# Side-chain changes in a nanobody against a Herbaspirillum DUF1488 domain-containing protein

Target, a DUF1488 domain-containing protein from Herbaspirillum: MDIEVMGQYEIVLEAFSNLSNTGWMPFVTIYRGRSSSRRSICVVQRQRVETNLPAHSREQAIEAARAFAAQRIGNGRL

Starting nanobody, numbered sequentially along the chain: QVQLVESGGGVVQPGRSLRLSCAASGSISRISSMGWYRQAPGKQRELVASISIGDGSTNYADSVKGRFTISRDNSKNTMYLQMNSLKPEDTAVYYCYAEVKVRLRSGGYFPFDYWGQGTQVTVSS

Computed backbone of the complex, before any changes:
């Protein structure tokens, strides 16, 4: 589990092995505000990041989740 | 929508057995595969076992092979994890997981995923 800050947002990045144990599933959660604050609001509930090709490593899955979060925050599609 | 509810967790001594259940409800006819994941404190969530609904094929983590058995009762839409010869290292929250793959006209699949809330398994003296 990786937690990163993007402007006013905190993002939680996760990667789990898929059911066939052949690749990795990326997941993302996005909060507005610090996750430790009572004012923090979950603006993107934990969801699987869709990719065209399965990630071959945990690191590749984390990068895909990070890219998804950056795109959602940058486009305002929260 | 698919909802998953786990049960059967508890506190047991090493060497004992537990059976976990995961009841699936909602739009369950399209579930393609199900499985169990576990997460111990401070560790990453890891795959324990999985079962394909179509052909019944199974997959197990090396750490549980020969001790754990995944199965499914189609009539009850319930998946089970029989956990034998439990060790302290098996202590974790166990999560049920289901995947729905919807065939696209383009020939690919669109996956949906669903998680249960988890059930605690504690193996200690």
């Amino acid at each position: 589990m990786d937690i990163e800050v993007m402007g006013q947002y905190e993002i939680v990045l996760e990667a789990f092995s898929n059911l066939s144990n052949t690749g990795w599933m990326p997941f993302v959660t996005i909060y507005r505000g610090r996750s430790s604050s009572r004012r923090s609001i979950c603006v993107v509930q934990r969801q699987r990041v869709e990719t065209n090709l399965p990630a071959h490593s945990r690191e590749q899955a984390i990068e895909a989740a990070r890219a998804f979060a950056a795109q959602r925050i940058g486009n305002g599609r929260l | 929508q698919v909802q998953l509810v786990e049960s059967g967790g508890g506190v047991v001594q090493p060497g004992r057995s537990l059976r976990l259940s995961c009841a699936a409800s909602g739009s369950i006819s399209r579930i393609s595969s199900m499985g169990w994941y576990r997460q111990a404190p401070g560790k990453q969530r890891e795959l324990v076992a999985s079962i394909s609904i179509g052909d019944g094929s199974t997959n197990y983590a090396d750490s549980v092979k020969g001790r754990f058995t995944i199965s499914r009762d189609n009539s009850k839409n319930t998946m089970y994890l029989q956990m034998n010869s439990l060790k302290p290292e098996d202590t974790a929250v166990y999560y049920c997981y289901a995947e729905v793959k919807v065939r696209l006209r383009s020939g690919g699949y669109f996956p949906f995923d669903y998680w249960g809330q988890g059930t605690q398994v504690t193996v200690s003296s």

Nothing here was measured at the bench; all structures and all effects on binding are a model's predictions.

## CDR1 and CDR3 facing the target's loops

The first mutant carried Ser33Thr, in CDR1 of the binder, where the serine only grazed Leu19 in a loop of the target. The main finding was that this change weakened the predicted interaction. The mutant could not be placed on the target with confidence, so no new contacts could be assigned. Threonine adds a methyl group and a branch next to the backbone, and the position may have had little room for either. The starting design remained the incumbent, meaning the best design so far.

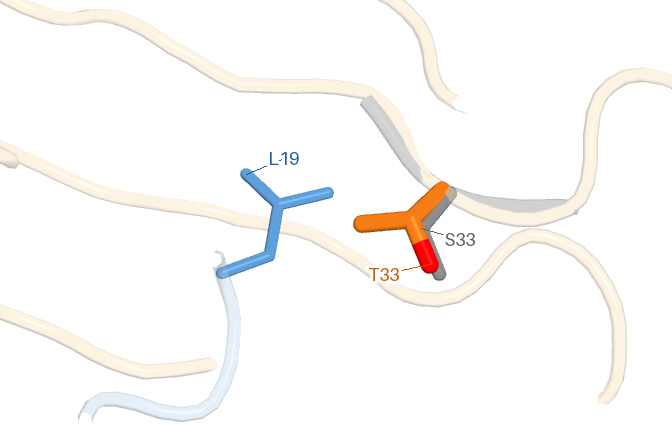
Ser33Thr overlaid on the earlier pose near target Leu19, with the old side chain in gray, the new one in orange and the target in blue. Each close-up shows one of several predicted models, with close polar atoms joined by dashes; the discussion ignores those that don't recur across predictions.

Glu99Arg reversed the charge of a CDR3 residue that formed a salt bridge with target Arg48. With this change included, the binder was predicted to underperform the incumbent. No reliable pose emerged. The likely reason was that an attractive pair had been replaced by two positive groups facing each other, and the glutamate was kept.

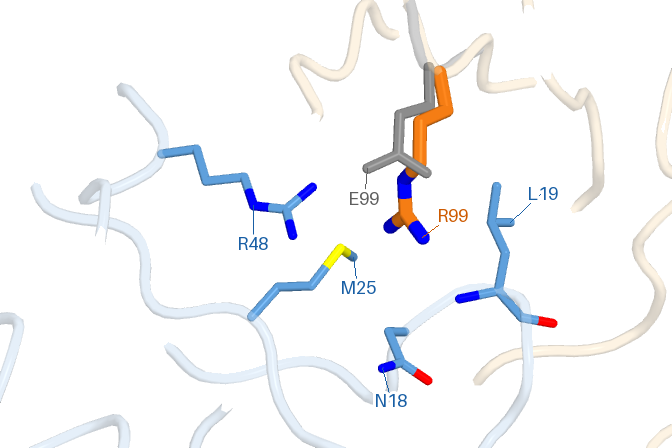
Glu99Arg superimposed on the earlier pose, with target Asn18, Leu19, Met25 and Arg48.

Pro111Thr lay further along CDR3, at a proline that had no consistent contact with the target. Predicted affinity for this mutant was classed as improved. The threonine packed against target Arg48 and made a hydrogen bond to target Glu50 through its own backbone, while binder Glu99 gained packing against target Leu19. Replacing proline frees a backbone amide and relaxes the constraint on the loop, which, together with a side chain able to rest on the arginine, may have let this stretch settle against the target. The mutant became the incumbent.

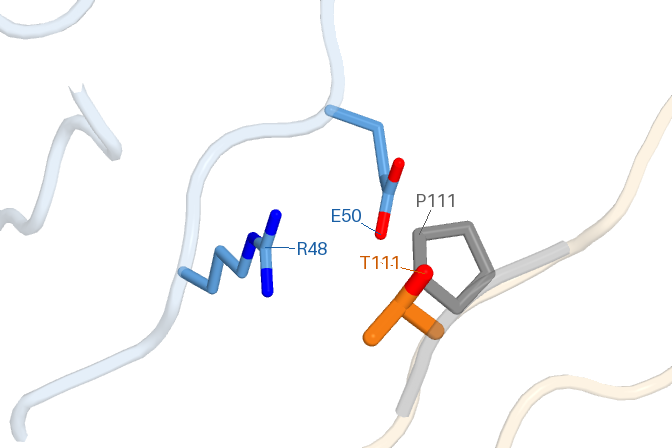
Pro111Thr shown with target Arg48 and Glu50.

Consider next Asp113Gly, which removed a CDR3 side chain that lay against Phe27 in a strand of the target. It improved modelled binding. The glycine made only glancing contact with target Phe27 and Arg48, but binder Tyr97 now packed against Phe27 and binder Trp115 against target Arg46. A hydrogen bond from framework Gln44 to target Arg58 was lost. A carboxylate is a poor partner for a nonpolar ring, and removing it plausibly let the binder's aromatic residues sit closer. Gly113 was carried forward alongside Thr111.

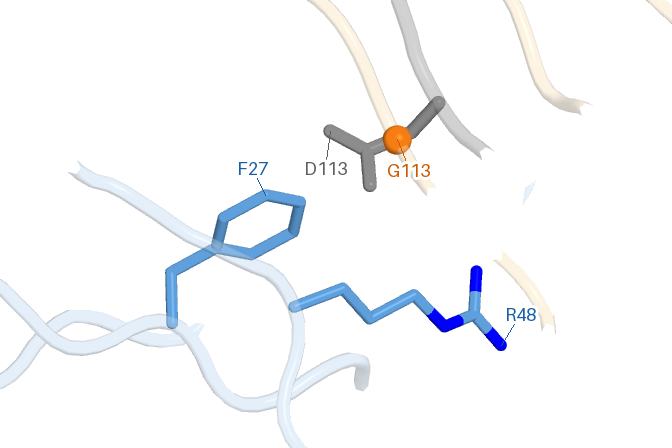
Asp113Gly shown with target Phe27 and Arg48.

## The surface around target Leu19 and Arg48

Glu99Trp placed a large aromatic residue where the binder's glutamate now both packed against target Leu19 and paired with target Arg48. Given this change, the binder was expected to bind far worse. The calculation produced no dependable complex. Tryptophan offers ample nonpolar surface for a leucine, but it cannot form the salt bridge, and its bulk may have been hard to accommodate. The change was discarded.

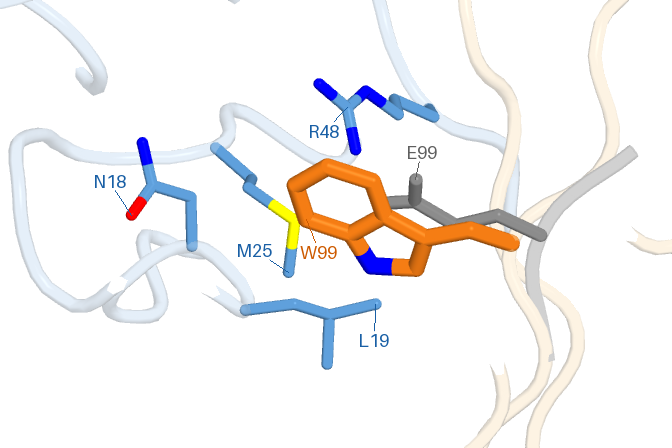
Glu99Trp laid over the earlier pose, with target Asn18, Leu19, Met25 and Arg48.

Ser50Asp was tried in CDR2, where the serine packed against target Leu19 and hydrogen-bonded to its backbone. Binding dropped sharply, according to the model. The binder adopted a different pose, in which the aspartate had no lasting contact with the target. A serine hydroxyl can donate a hydrogen bond to a backbone carbonyl, whereas a charged aspartate cannot, and burying that charge beside a leucine would probably be costly. Ser50 was retained.

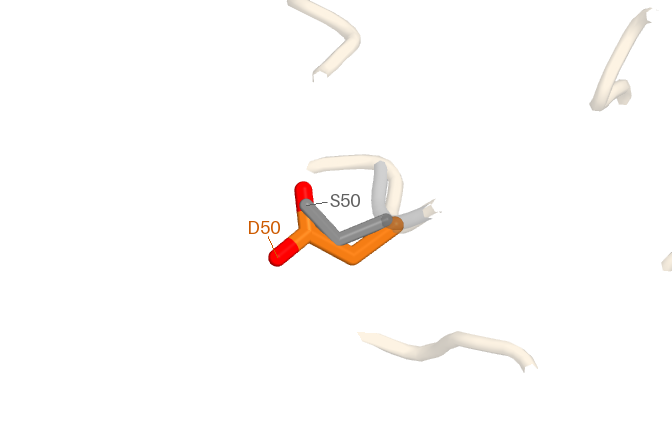
Ser50Asp with the previous binder superimposed on the new pose, where no target residue is near enough to be drawn.

Glu99Lys put a flexible, positively charged side chain in place of the glutamate that touched target Leu19 and Arg48. The point to note was a large weakening of the predicted interaction. No pose could be assigned with confidence. The methylene groups of lysine could in principle lie against the leucine, but its amine would face the arginine, so repulsion and the lost salt bridge were the probable causes. The incumbent stood.

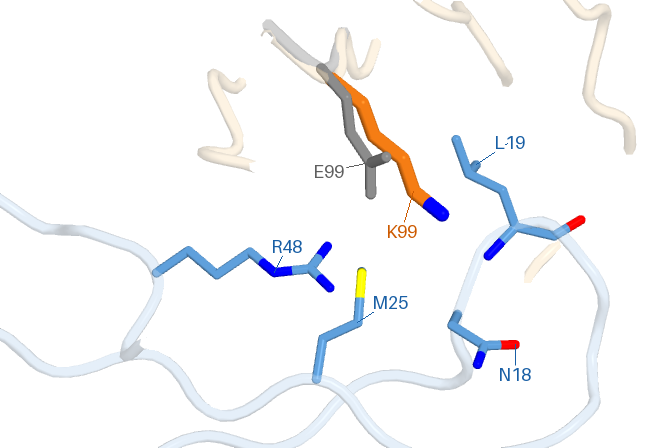
Glu99Lys overlaid on the earlier pose, with target Asn18, Leu19, Met25 and Arg48.

Thr111Ser removed a single methyl group from the binder residue that packed against target Arg48 and bonded through its backbone to target Glu50. As long as serine occupied this position, the binder was predicted to fall far short of the incumbent. Its placement on the target was uncertain. Serine has the same backbone amide and a hydroxyl, so relief from proline seemed insufficient to explain the earlier gain. The branched side chain of threonine probably mattered, either by packing on the arginine or by steadying the loop, and Thr111 stayed.

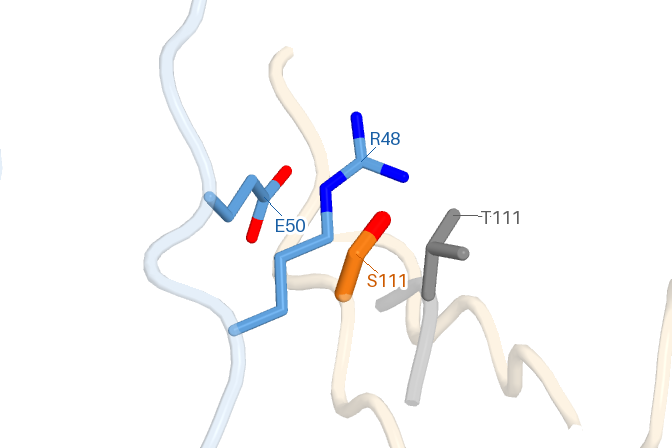
Thr111Ser shown with target Arg48 and Glu50.

Tyr97Gln altered a CDR3 residue that packed against target Leu19, Met25 and Phe27 and hydrogen-bonded to target Arg48. Predicted affinity was classed as compromised. The pose changed, and the glutamine found no stable partner on the target. Glutamine can form hydrogen bonds, but it is shorter than tyrosine and lacks a broad ring, so it presumably could not cover the nonpolar patch while reaching the arginine. It was not adopted.

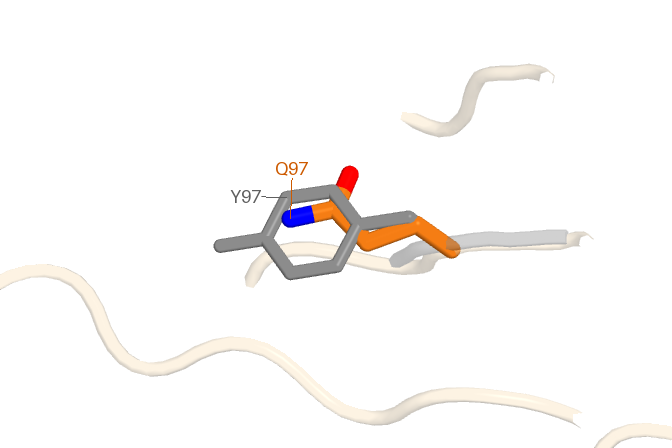
Tyr97Gln with the previous binder laid onto the new pose, without any target residue close enough to show.

Tyr97Phe kept the ring that lay on target Leu19, Met25 and Phe27 and removed only the hydroxyl, the presumed partner of target Arg48. This change greatly worsened modelled binding. The mutant gave no trustworthy pose. Taken with the glutamine result, this suggested that the position needed both the ring and a polar tip correctly placed for the arginine, although the contacts did not explain why phenylalanine fared so badly. Tyr97 was kept.

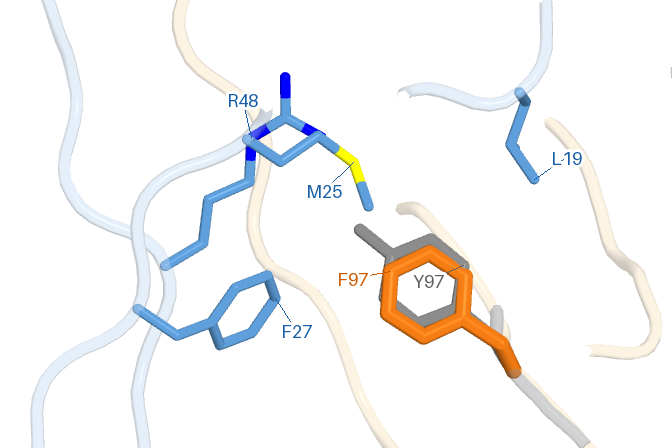
Tyr97Phe superimposed on the earlier pose, with target Leu19, Met25, Phe27 and Arg48.

Glu99Ile substituted a compact hydrophobic residue for the binder's glutamate between target Leu19 and Arg48. With isoleucine there, the binder was expected to bind the target much less well. Again the model settled on no convincing arrangement. Isoleucine is neither positive nor especially large, so repulsion and bulk alone were unlikely to account for the losses at this position. The missing negative charge was the common factor, and the incumbent was unchanged.

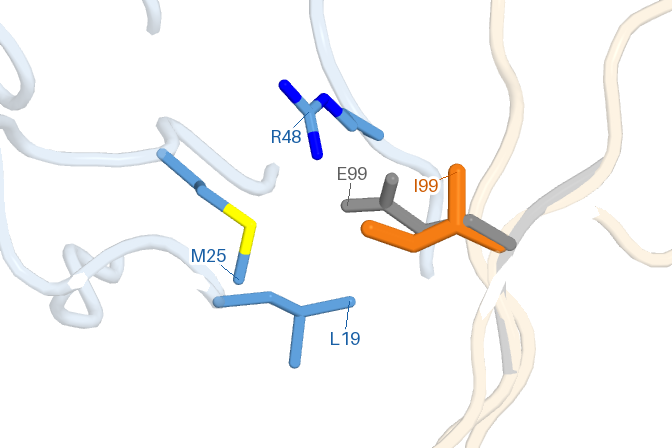
Glu99Ile laid over the earlier pose, with target Leu19, Met25 and Arg48.

Glu99Tyr was then tried, offering a ring and a hydroxyl in exchange for the glutamate's packing on target Leu19 and salt bridge to target Arg48. Computed binding fell. The binder moved to another pose, in which the tyrosine did not engage the target consistently. A neutral hydroxyl on a bulky ring was apparently no substitute for a carboxylate, and Glu99 remained.

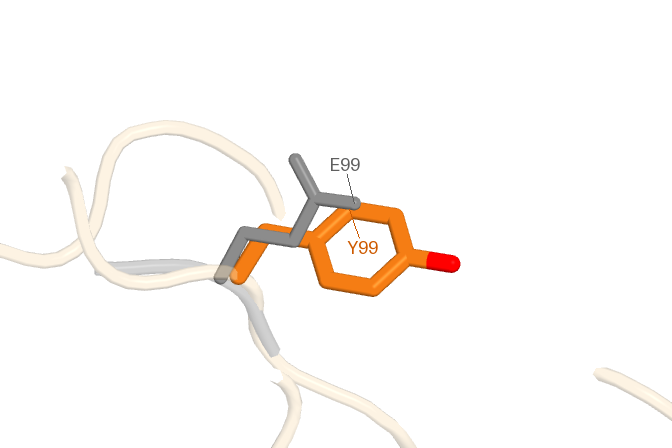
Glu99Tyr with the previous binder superimposed on the new pose, where no target residue lies within drawing range.

Ser33Gly removed the CDR1 side chain that lightly touched target Leu19. Its notable effect was to strengthen the predicted interaction. The glycine still only brushed Leu19, and a hydrogen bond from binder Asn59 to the backbone of that leucine was lost, so the contacts did not explain the gain. Since threonine had done worse than serine and glycine did better, the position may have favored minimal bulk or greater backbone freedom. This mutant became the incumbent, carrying Gly33, Thr111 and Gly113.

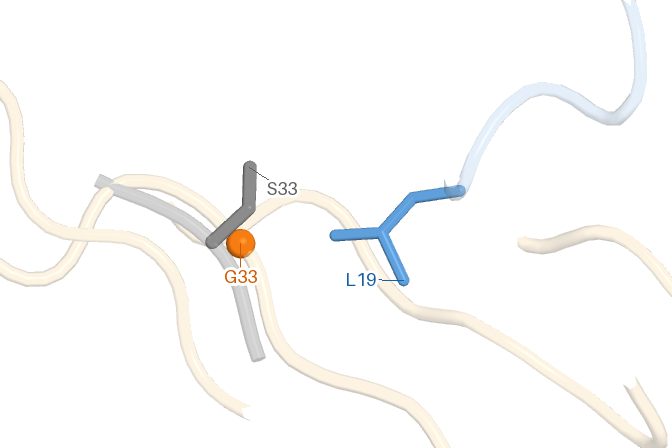
Ser33Gly shown with target Leu19.

Glu99Tyr was examined again on this background, in which the glutamate still packed against target Leu19 and paired with target Arg48. With the tyrosine included, the binder was predicted to trail the incumbent. As before, the pose shifted and the tyrosine held no steady contact. Any room or flexibility provided by Gly33 evidently did not make up for the lost salt bridge, and the change was set aside.

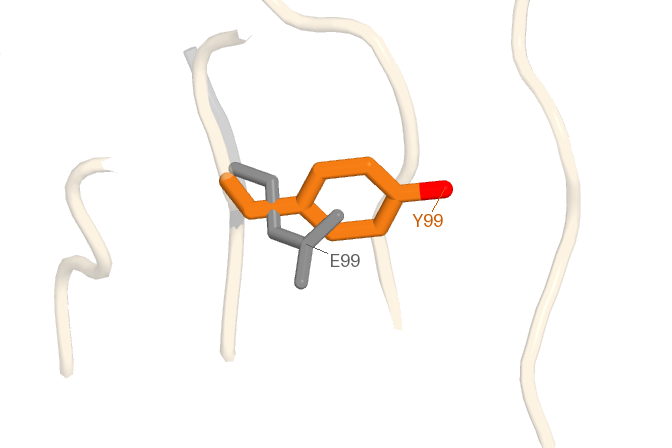
Glu99Tyr on the Gly33 background, with the previous binder laid onto the new pose and no target residue near enough to appear.

## CDR3 and the edge near target Glu50

Phe110Ser replaced a CDR3 ring that packed against target Glu50. Predicted affinity was classed as essentially unaltered. The serine formed a hydrogen bond to the same glutamate, so one kind of contact appeared to have been exchanged for another of similar value. The incumbent, with Phe110, was retained.

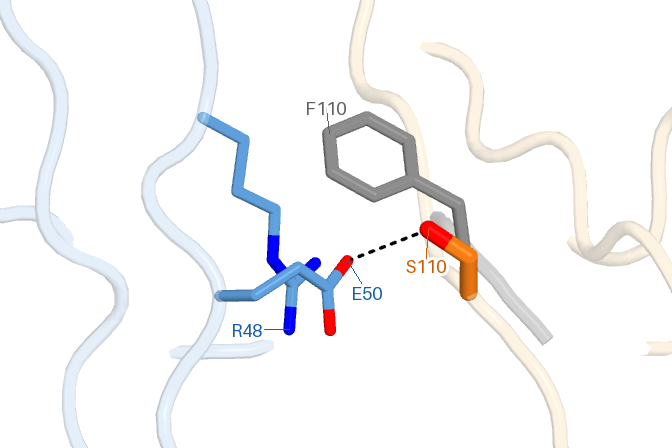
Phe110Ser shown with target Arg48 and Glu50.

Leu104Val shortened a CDR3 side chain that had no regular contact with the target. It left modelled binding about where it was. The valine likewise stayed clear of the target, and a conservative exchange away from the interface probably had little to act on. Leu104 stayed in place.

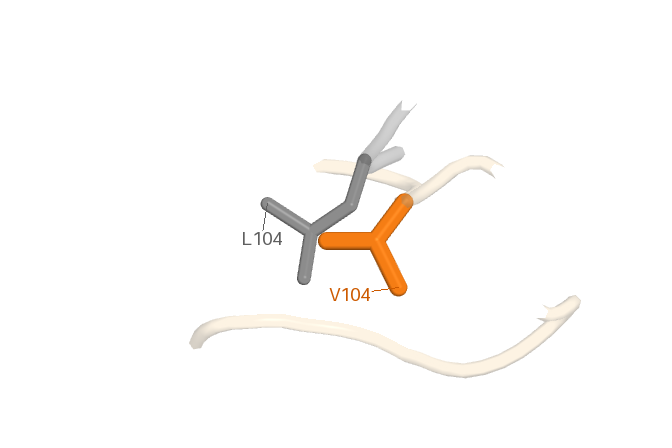
Leu104Val, with no target residue close enough to be drawn.

Phe112Pro changed the binder residue between Thr111 and Gly113, a phenylalanine with no persistent target contact. Given proline here, the binder was expected to bind the target better. The proline itself only skimmed target Glu50, but the neighboring Thr111 gained a hydrogen bond from its backbone to target Arg48. Proline restricts the backbone and may have held the loop in a shape that presented Thr111 well. The change was adopted.

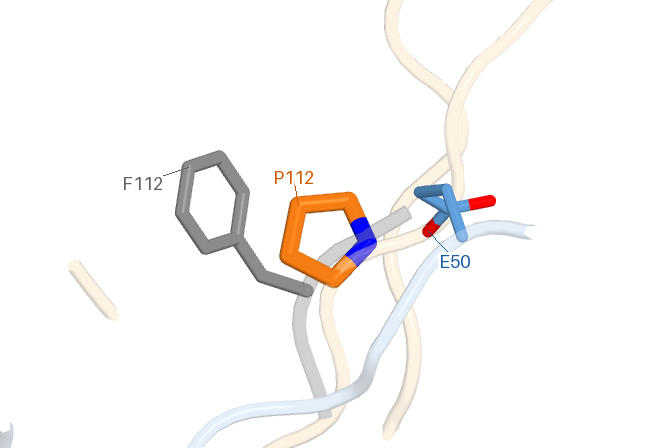
Phe112Pro shown with target Glu50.

## The whole interface

The best design overall combined Ser33Gly, Pro111Thr, Phe112Pro and Asp113Gly. It was predicted to bind far better than the starting nanobody, and its interface was modelled with confidence.

Final sequence: QVQLVESGGGVVQPGRSLRLSCAASGSISRISGMGWYRQAPGKQRELVASISIGDGSTNYADSVKGRFTISRDNSKNTMYLQMNSLKPEDTAVYYCYAEVKVRLRSGGYFTPGYWGQGTQVTVSS

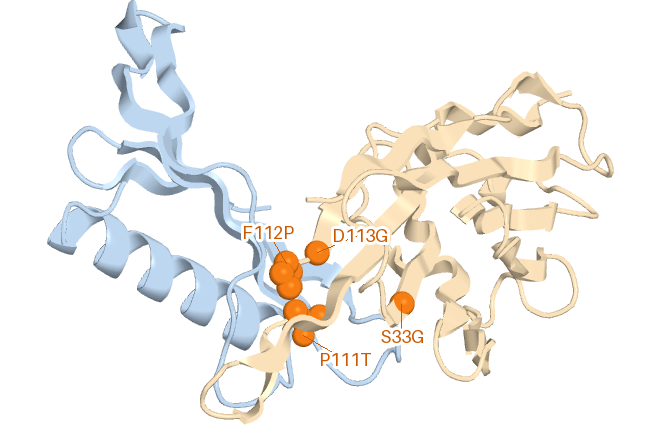
The whole final complex, with the target in pale blue, the binder in pale orange and the side chains that differ from the start as orange spheres.

In this model, target Leu19 was surrounded by binder Tyr37, Leu47, Ser50, Tyr97 and Glu99, while binder Tyr37, Ser50 and Asn59 hydrogen-bonded to the target backbone at Ser17, Leu19 and Ser20, respectively. Framework Trp115 covered target Phe16, Phe27 and Arg46. Framework Arg45 also packed on target Phe16, though its charge lay close to that of target Arg46. Of these residues, only Ser50, Tyr97 and Glu99 were varied.

The predictions favored a binder that enclosed target Leu19 and met target Arg48 in several ways at once: an acid at binder position 99, a tyrosine with both ring and hydroxyl at 97, and a branched threonine at 111 whose backbone bonded to Arg48 and Glu50. They also favored a small, neutral hydroxyl at binder position 50, glycine at 33 and 113, and proline at 112, while 104 and 110 tolerated the substitutions tried. They disfavored basic, aliphatic or aromatic replacements for Glu99, an acid at 50 or 113, added bulk at 33, and even the small trims that removed the hydroxyl of Tyr97 or the methyl of Thr111.